# Editing a minibinder against a Mammaliicoccus DUF4440 domain-containing protein

Target, the DUF4440 domain-containing protein from Mammaliicoccus: MTFIKQQFYELEISHLNANNREDKDIILNLLDENFKEIGKSGKIIKKSDIENNSLHTFEYKISEFVTEKIQKGIVLVTYKLFNETDNVTTNRSTLWIRKNSEWKMRFHQGTII

Starting binder: MTREEYEREMERLFAELARRYGISEESKRELRRLLADLLLDADDDESFIEAIRLLREAIRSGDINSLIERLEALIARVRSRDRARQ

Here is the predicted structure of the unmutated complex.
């Protein structure tokens, strides 16, 4: 795995990690203040929704992981996620932006395939 | 050389460095992060050539701490130039 790819793979794993999703402080720290997600149901989720609600945890497998530098400080990540808990497969996209030498998740979307 | 060609050469040199010396997992993680940052932030051949030179020197010396410090300085210079050009 290339240097760039490995860095964003670790960030995506941190977002998906069950322990991080139960505690939420680590998840909230990964998110930009203007974070938006479009969930697999089509619902829009903002950072405040995550602050006020519990997050689902699940077992998963990742494949087809791709990174693309859009410009300095902006990276697009795409991957396939197989959710082993419900047997649903989604294609995922994440937009990462650099703020104060840290990468923050600006946008995430899952689409059932 | 393209960015991808520079990245491949940096990966080859990093693998040789790690194979030759017992580098802690923490230092490996830090070096990988610094090289990823450089590849994402720099847009000039000179910066990539300098990183490769630093890796080659570390392969000869085994001085991992010096490599980390010099890569940090290189990235800081790259980021400072971007602000000055605005």
């Amino acid at each position: 795995m290339t240097f760039i790819k490995q860095q964003f793979y670790e960030l995506e794993i941190s977002h998906l990690n069950a322990n991080n999703r139960e505690d939420k402080d680590i998840i909230l720290n990964l998110l930009d203040e203007n974070f938006k997600e479009i969930g697999k149901s089509g619902k829009i989720i903002k950072k405040s929704d995550i602050e006020n609600n519990s997050l689902h945890t699940f077992e998963y497998k990742i494949s087809e992981f791709v990174t693309e530098k859009i410009q300095k400080g902006i990276v697009l990540v795409t991957y396939k996620l197989f959710n082993e808990t419900d047997n649903v497969t989604t294609n995922r996209s994440t937009l990462w932006i650099r703020k104060n030498s840290e990468w923050k998740m600006r946008f995430h979307q899952g689409t059932i395939i | 050389m393209t960015r991808e060609e520079y990245e491949r050469e940096m990966e080859r040199l990093f693998a040789e460095l790690a194979r030759r010396y017992g580098i802690s997992e923490e230092s490996k993680r830090e070096l990988r992060r610094l090289l990823a940052d450089l590849l994402l932030d720099a847009d000039d051949d000179e910066s990539f050539i300098e990183a490769i030179r630093l890796l080659r020197e570390a392969i000869r010396s085994g001085d991992i701490n010096s490599l980390i410090e010099r890569l940090e300085a290189l990235i800081a210079r790259v980021r400072s130039r971007d602000r000055a050009r605005q």

All structures and binding effects here are computed predictions; none were measured.

## Round 1: E11S/R33S

In which direction does E11S/R33S push predicted binding?

Nowhere much, so the parent sequence, the best design so far, stays. In binder helix 1, Ser11 still touches target Phe3 but loses Glu11's contact with target Thr2 and its hydrogen bond to the Phe3 backbone. In helix 2, Ser33 gains a hydrogen bond to target Gln7, which may compensate.

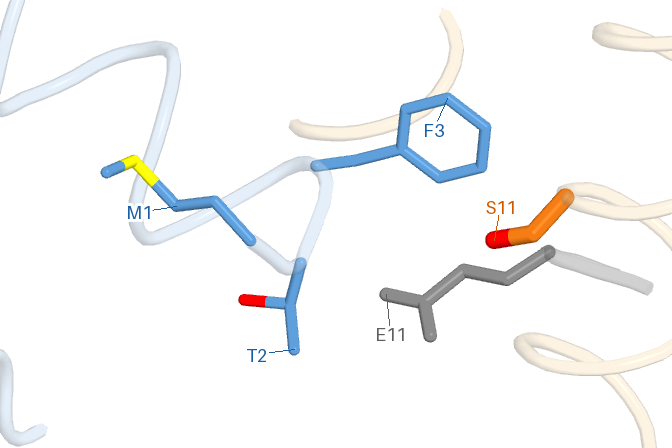
E11S, with the old side chain gray, the new one orange, and target Met1, Thr2 and Phe3 blue. In every panel, a dashed line is a polar contact in that particular model; some don't hold up in repeat predictions, and the text doesn't count them.

## Round 2: E11F/L40Q

Hypothetically, would E11F/L40Q make binding worse or better?

Far worse, by prediction, and the pair is dropped. Leu40 in binder helix 2 nestles against target Ile4, Phe8, Lys69 and Trp103, a largely hydrophobic patch that probably suits glutamine poorly. The variant cannot be placed reliably, however, and bulky Phe11 may share the blame.

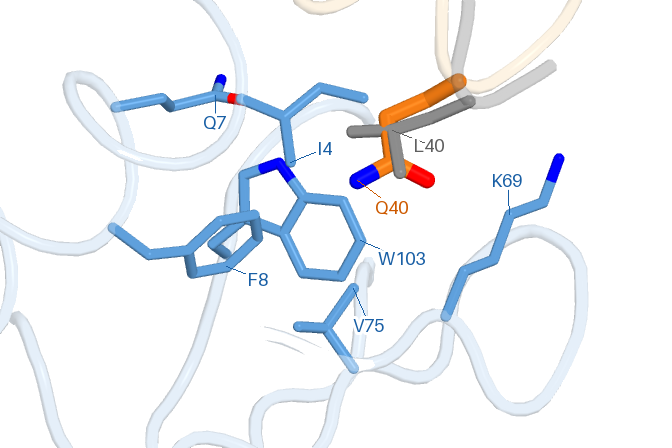
L40Q among target Ile4, Phe8, Lys69 and Trp103.

## Round 3: R20K/I52V

Following R20K/I52V, how does the binder compare with the parent sequence?

It is predicted to bind comparably, and neither edit is kept. These conservative changes, in binder helices 1 and 3, sit where neither old nor new side chains touch the target consistently.

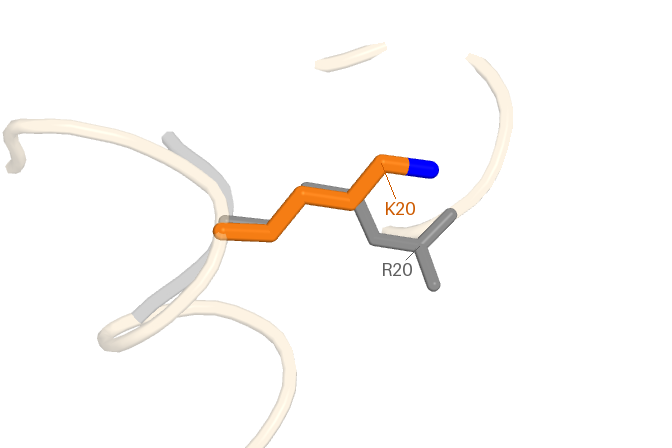
R20K, with no target residue near enough to draw.

## Round 4: L39W

Is L39W expected to enhance affinity or reduce it?

It is expected to reduce it sharply, so leucine stays. Leu39 in binder helix 2 rests against target Phe3 and Ile4. Tryptophan is also hydrophobic but may be too large for that space; no dependable model of the complex emerges to confirm this.

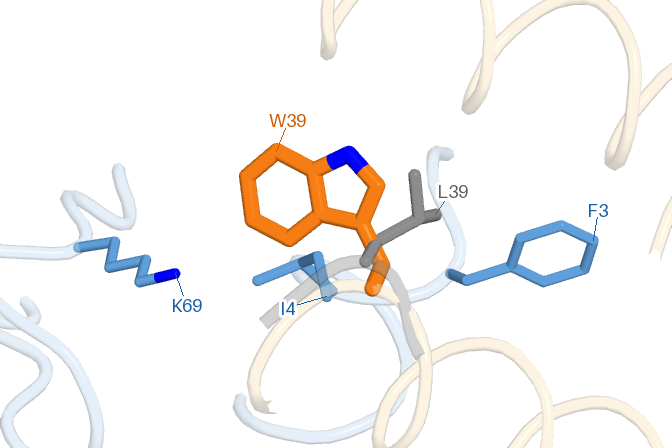
L39W beside target Phe3, Ile4 and Lys69.

## Round 5: D82I

Should D82I go forward into affinity maturation?

No; it is predicted to undermine binding. Asp82 in binder helix 4 lies against target Lys72 and forms a salt bridge with it. Isoleucine still touches the lysine but cannot pair with its charge, suggesting that the polar interaction matters.

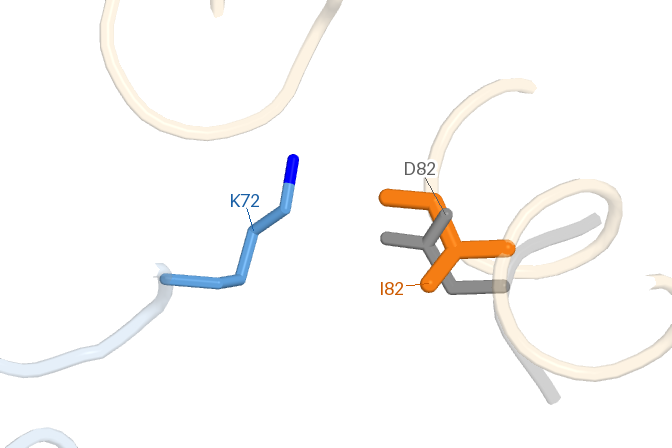
D82I beside target Lys72.

## Round 6: D37L/D43E

Which way does D37L/D43E move modelled binding?

Downward, so both edits are discarded. In binder helix 2, Leu37 trades a salt bridge with target Arg98 for contact with target Trp103. In the nearby binder loop, Glu43 preserves the bridge to target Lys72. Binder Leu40 and Asp41 also gain packing. The lost charge pair may outweigh these gains, though neither edit is tested alone.

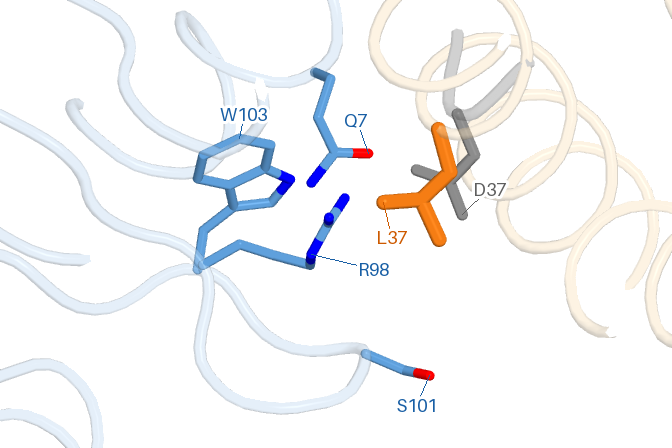
D37L near target Gln7, Arg98 and Trp103.

## Round 7: E11N

Would E11N, in theory, make this a worse binder or a better one?

Neither, by prediction, so Glu11 stays. Like serine earlier, asparagine keeps contact with target Phe3 while giving up target Thr2 and the backbone hydrogen bond. Those two interactions appear dispensable.

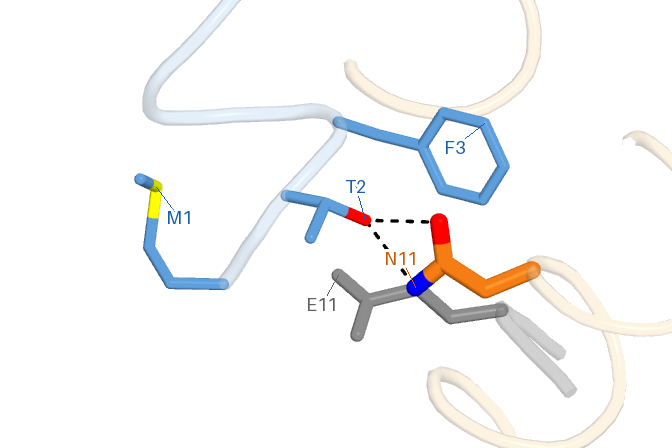
E11N beside target Met1, Thr2 and Phe3.

## Round 8: D82N

After D82N, how does binding compare with that of the parent sequence?

It is computed to be similar, and Asp82 remains. Asparagine replaces the salt bridge to target Lys72 with a hydrogen bond, while binder Asp41 loses its backbone hydrogen bond to that lysine. Set beside D82I, this suggests that a polar partner suffices here, even uncharged.

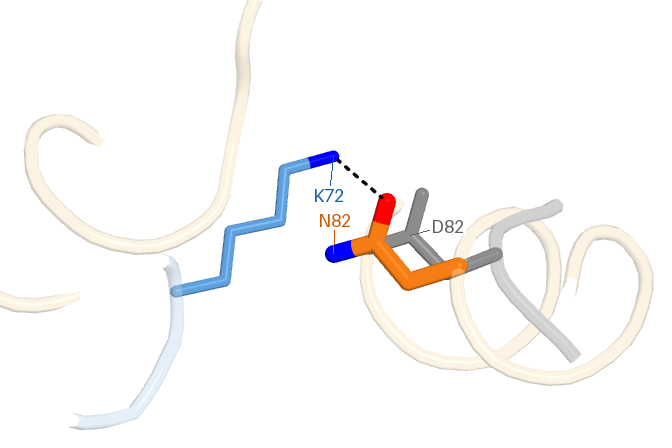
D82N beside target Lys72.

## Round 9: A36I/L40R

Is A36I/L40R expected to raise affinity or lower it?

A steep fall is expected, and the pair is rejected. In binder helix 2, little Ala36 fits against target Phe3, Ile4 and Gln7. Isoleucine may crowd them, while Arg40 would bring positive charge to the hydrophobic patch beside target Lys69. With no trustworthy placement of the variant, either could be responsible.

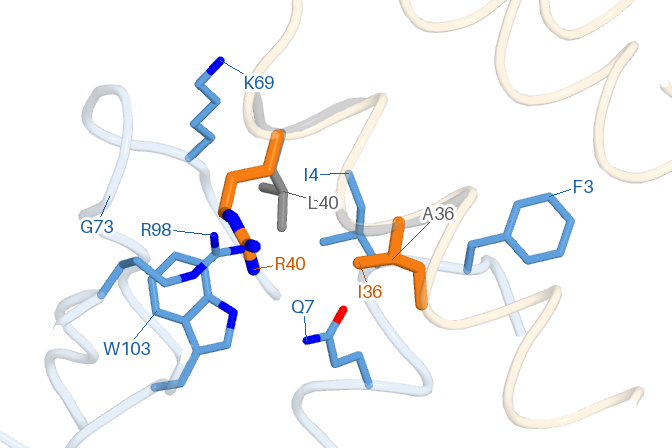
A36I/L40R laid onto the earlier design's pose, near target Phe3, Ile4, Gln7, Lys69 and Trp103.

## Round 10: D41T/D82Y

Does D41T/D82Y belong in affinity maturation?

No; predicted binding is far weaker, and the binder's position becomes uncertain. Asp41 in binder helix 2 makes a salt bridge with target Arg98 and a backbone hydrogen bond to target Lys72, the residue binder Asp82 pairs with. Removing both acids probably spoils the match to this positive surface.

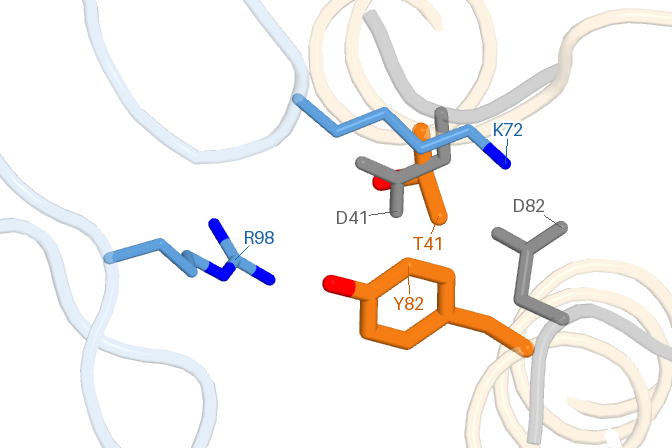
D41T/D82Y near target Lys72 and Arg98.

## Round 11: R33K

In which direction does R33K shift predicted binding?

It stays put, as does the parent sequence. Binder Arg33 only grazes target Gln7, and lysine, likewise long and positive, does the same.

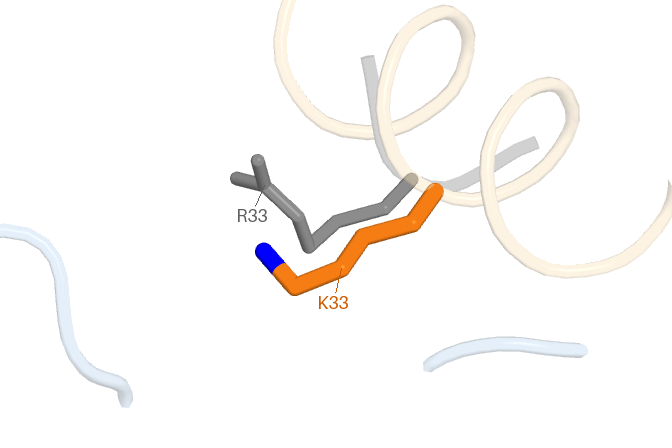
R33K, with no target residue close enough to show.

## Round 12: D41Y

Hypothetically, would D41Y leave the binder worse or better at binding?

Much worse in the prediction, so Asp41 stays. No convincing bound arrangement is found. Tyrosine cannot form the salt bridge to target Arg98, and its ring may add crowding. The missing charge would also fit the result in round 10.

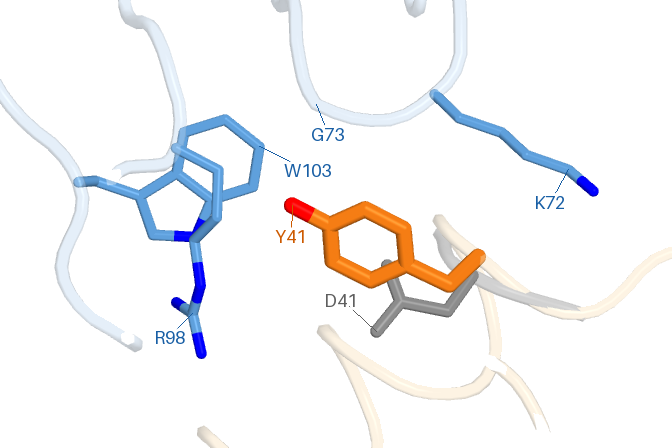
D41Y near target Lys72, Gly73, Arg98 and Trp103.

## Round 13: L40Q

With L40Q alone, how does the binder measure up to the parent sequence?

It is predicted to bind worse and is set aside. Gln40 still meets target Ile4 and Trp103 but loses Phe8 and Lys69, including the backbone hydrogen bond. Target Lys72 also loses its salt bridge with binder Asp43 and its packing with binder Asp82. Leucine seems to seat this whole region. The larger drop in round 2 suggests that E11F added harm there.

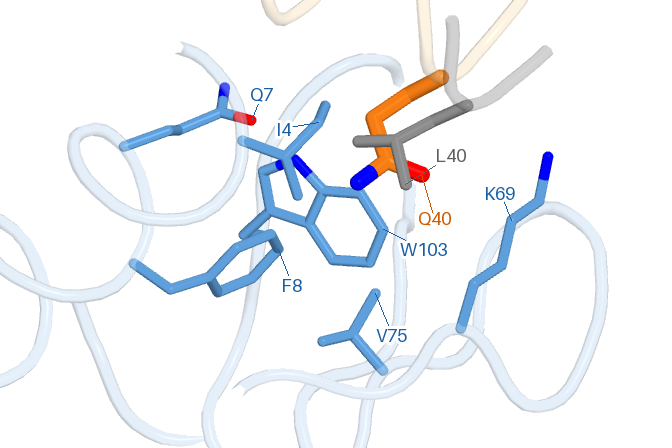
L40Q surrounded by target Ile4, Phe8, Lys69, Val75 and Trp103.

## Round 14: R33W/I52V

Is R33W/I52V expected to be affinity-enhancing or affinity-reducing?

It is expected to be enhancing, and this variant becomes the parent sequence. Where binder Arg33 merely brushes target Gln7, Trp33 lays its broad ring against target Gln7, Glu10 and Leu11. Binder Val52 makes no lasting contact and accompanies an unchanged outcome in round 3, so the new packing is the likelier cause, although R33W is not tested alone.

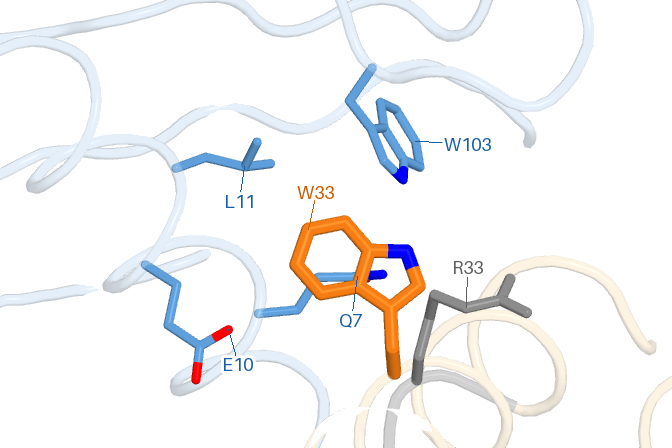
R33W near target Gln7, Glu10, Leu11 and Trp103.

## Round 15: L39T/R79E

Should L39T/R79E be taken into affinity maturation?

No; it weakens modelled binding. In binder helix 4, Glu79 turns a like-charge encounter with target Arg98 into a salt bridge and keeps a hydrogen bond to target Ser101. But the smaller, more polar Thr39 loses target Phe3, and binder Glu7 and Asp82 shed contacts too, while binder Arg29 gains one with target Glu10. Lost hydrophobic packing plausibly outweighs the improved charge pairing.

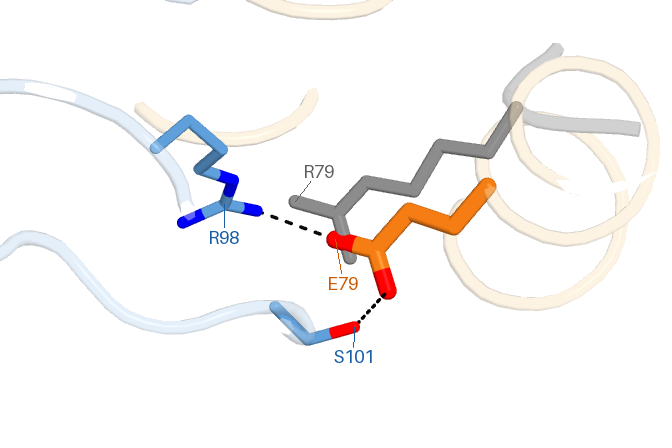
R79E beside target Arg98 and Ser101.

## Round 16: D43K

Which way does D43K push computed binding?

Steeply downward, so Asp43 is retained. This binder loop residue forms a salt bridge with target Lys72, whereas Lys43 finds no stable partner. Reversing the charge probably replaces attraction with repulsion.

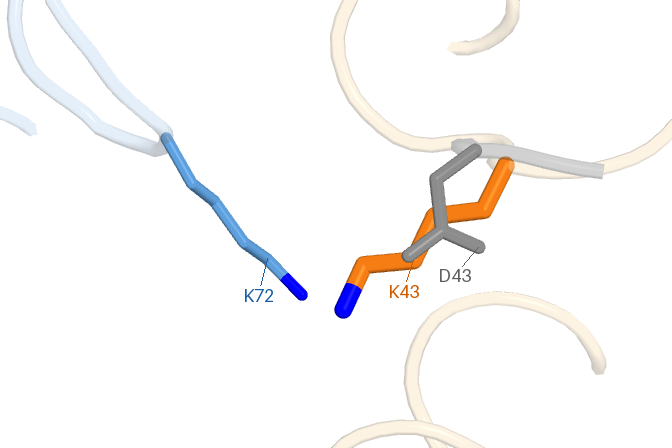
D43K near target Lys72.

## Round 17: E30A/E72R

In principle, would E30A/E72R worsen binding or improve it?

Neither, the prediction says, and the parent sequence stands. Binder positions 30 and 72, in helices 2 and 4, have no persistent target contact before or after, which probably explains why their charges matter little.

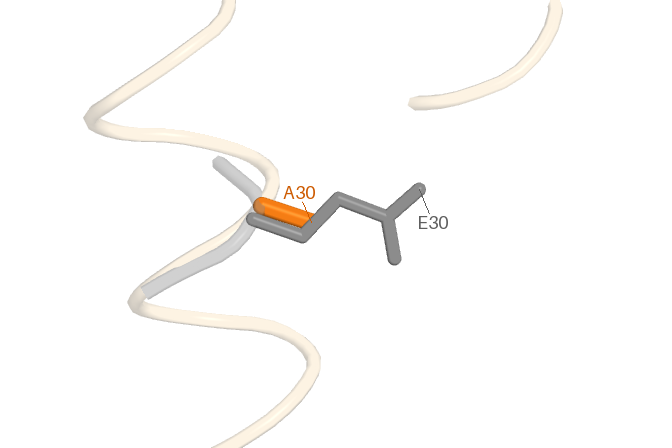
E30A, with no target residue within drawing range.

## Round 18: R32T

Following R32T, how does the binder compare with the parent sequence?

It is predicted to bind better, and the edit is kept. Thr32 in binder helix 2 still touches target Phe3 and Gln6 but lacks arginine's hydrogen bond to Gln6. Binder Glu7 and Glu11 also lose hydrogen bonds to the Phe3 backbone. Meanwhile, target Glu10 gains packing from binder Arg29 and a hydrogen bond from binder Trp33. A shorter side chain may let the helix settle toward Glu10, though these mixed changes do not fully explain the gain.

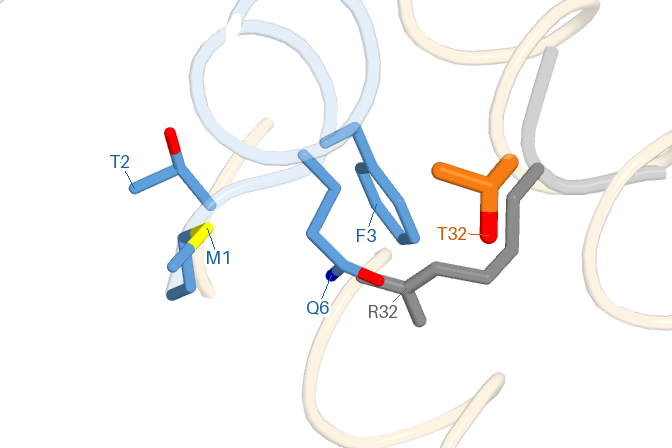
R32T near target Met1, Thr2, Phe3 and Gln6.

## The resulting design

Which design comes out best?

The one carrying R32T/R33W/I52V, which has a confidently modelled interface and is predicted to bind far better than the start.

Final binder: MTREEYEREMERLFAELARRYGISEESKRELTWLLADLLLDADDDESFIEAVRLLREAIRSGDINSLIERLEALIARVRSRDRARQ

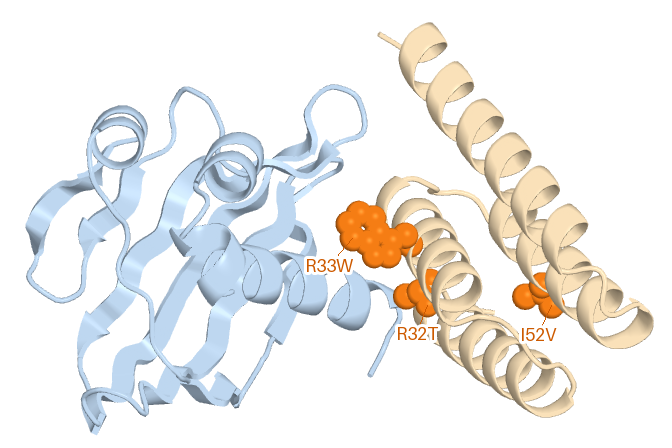
The final complex, with the target pale blue, the binder pale orange and the side chains changed by R32T/R33W/I52V as orange spheres.

## What does this target want from a binder?

The predictions favor a closely fitting hydrophobic face on binder helix 2. Leu35, small Ala36 and Leu39, helped by Phe14 from helix 1, gather around target Phe3, while binder Leu40 reaches target Ile4, Lys69 and Trp103. Alongside, they favor a broad aromatic at binder position 33, against target Gln7, Glu10 and Leu11, and compact threonine at 32, with binder Arg29 forming a salt bridge to Glu10.

They also favor acids at binder positions 41 and 43, facing target Arg98 and Lys72, and an acid or a hydrogen-bonding amide at 82. Binder position 11 accepts smaller polar residues, and positions 20, 30, 52 and 72 tolerate the edits tried.

They argue against tryptophan at binder position 39, glutamine at 40, tyrosine at 41, positive charge at 43 and isoleucine at 82. Enlarging Ala36, making Asp37 hydrophobic and shrinking Leu39 also look unfavorable, though that evidence comes only from paired edits.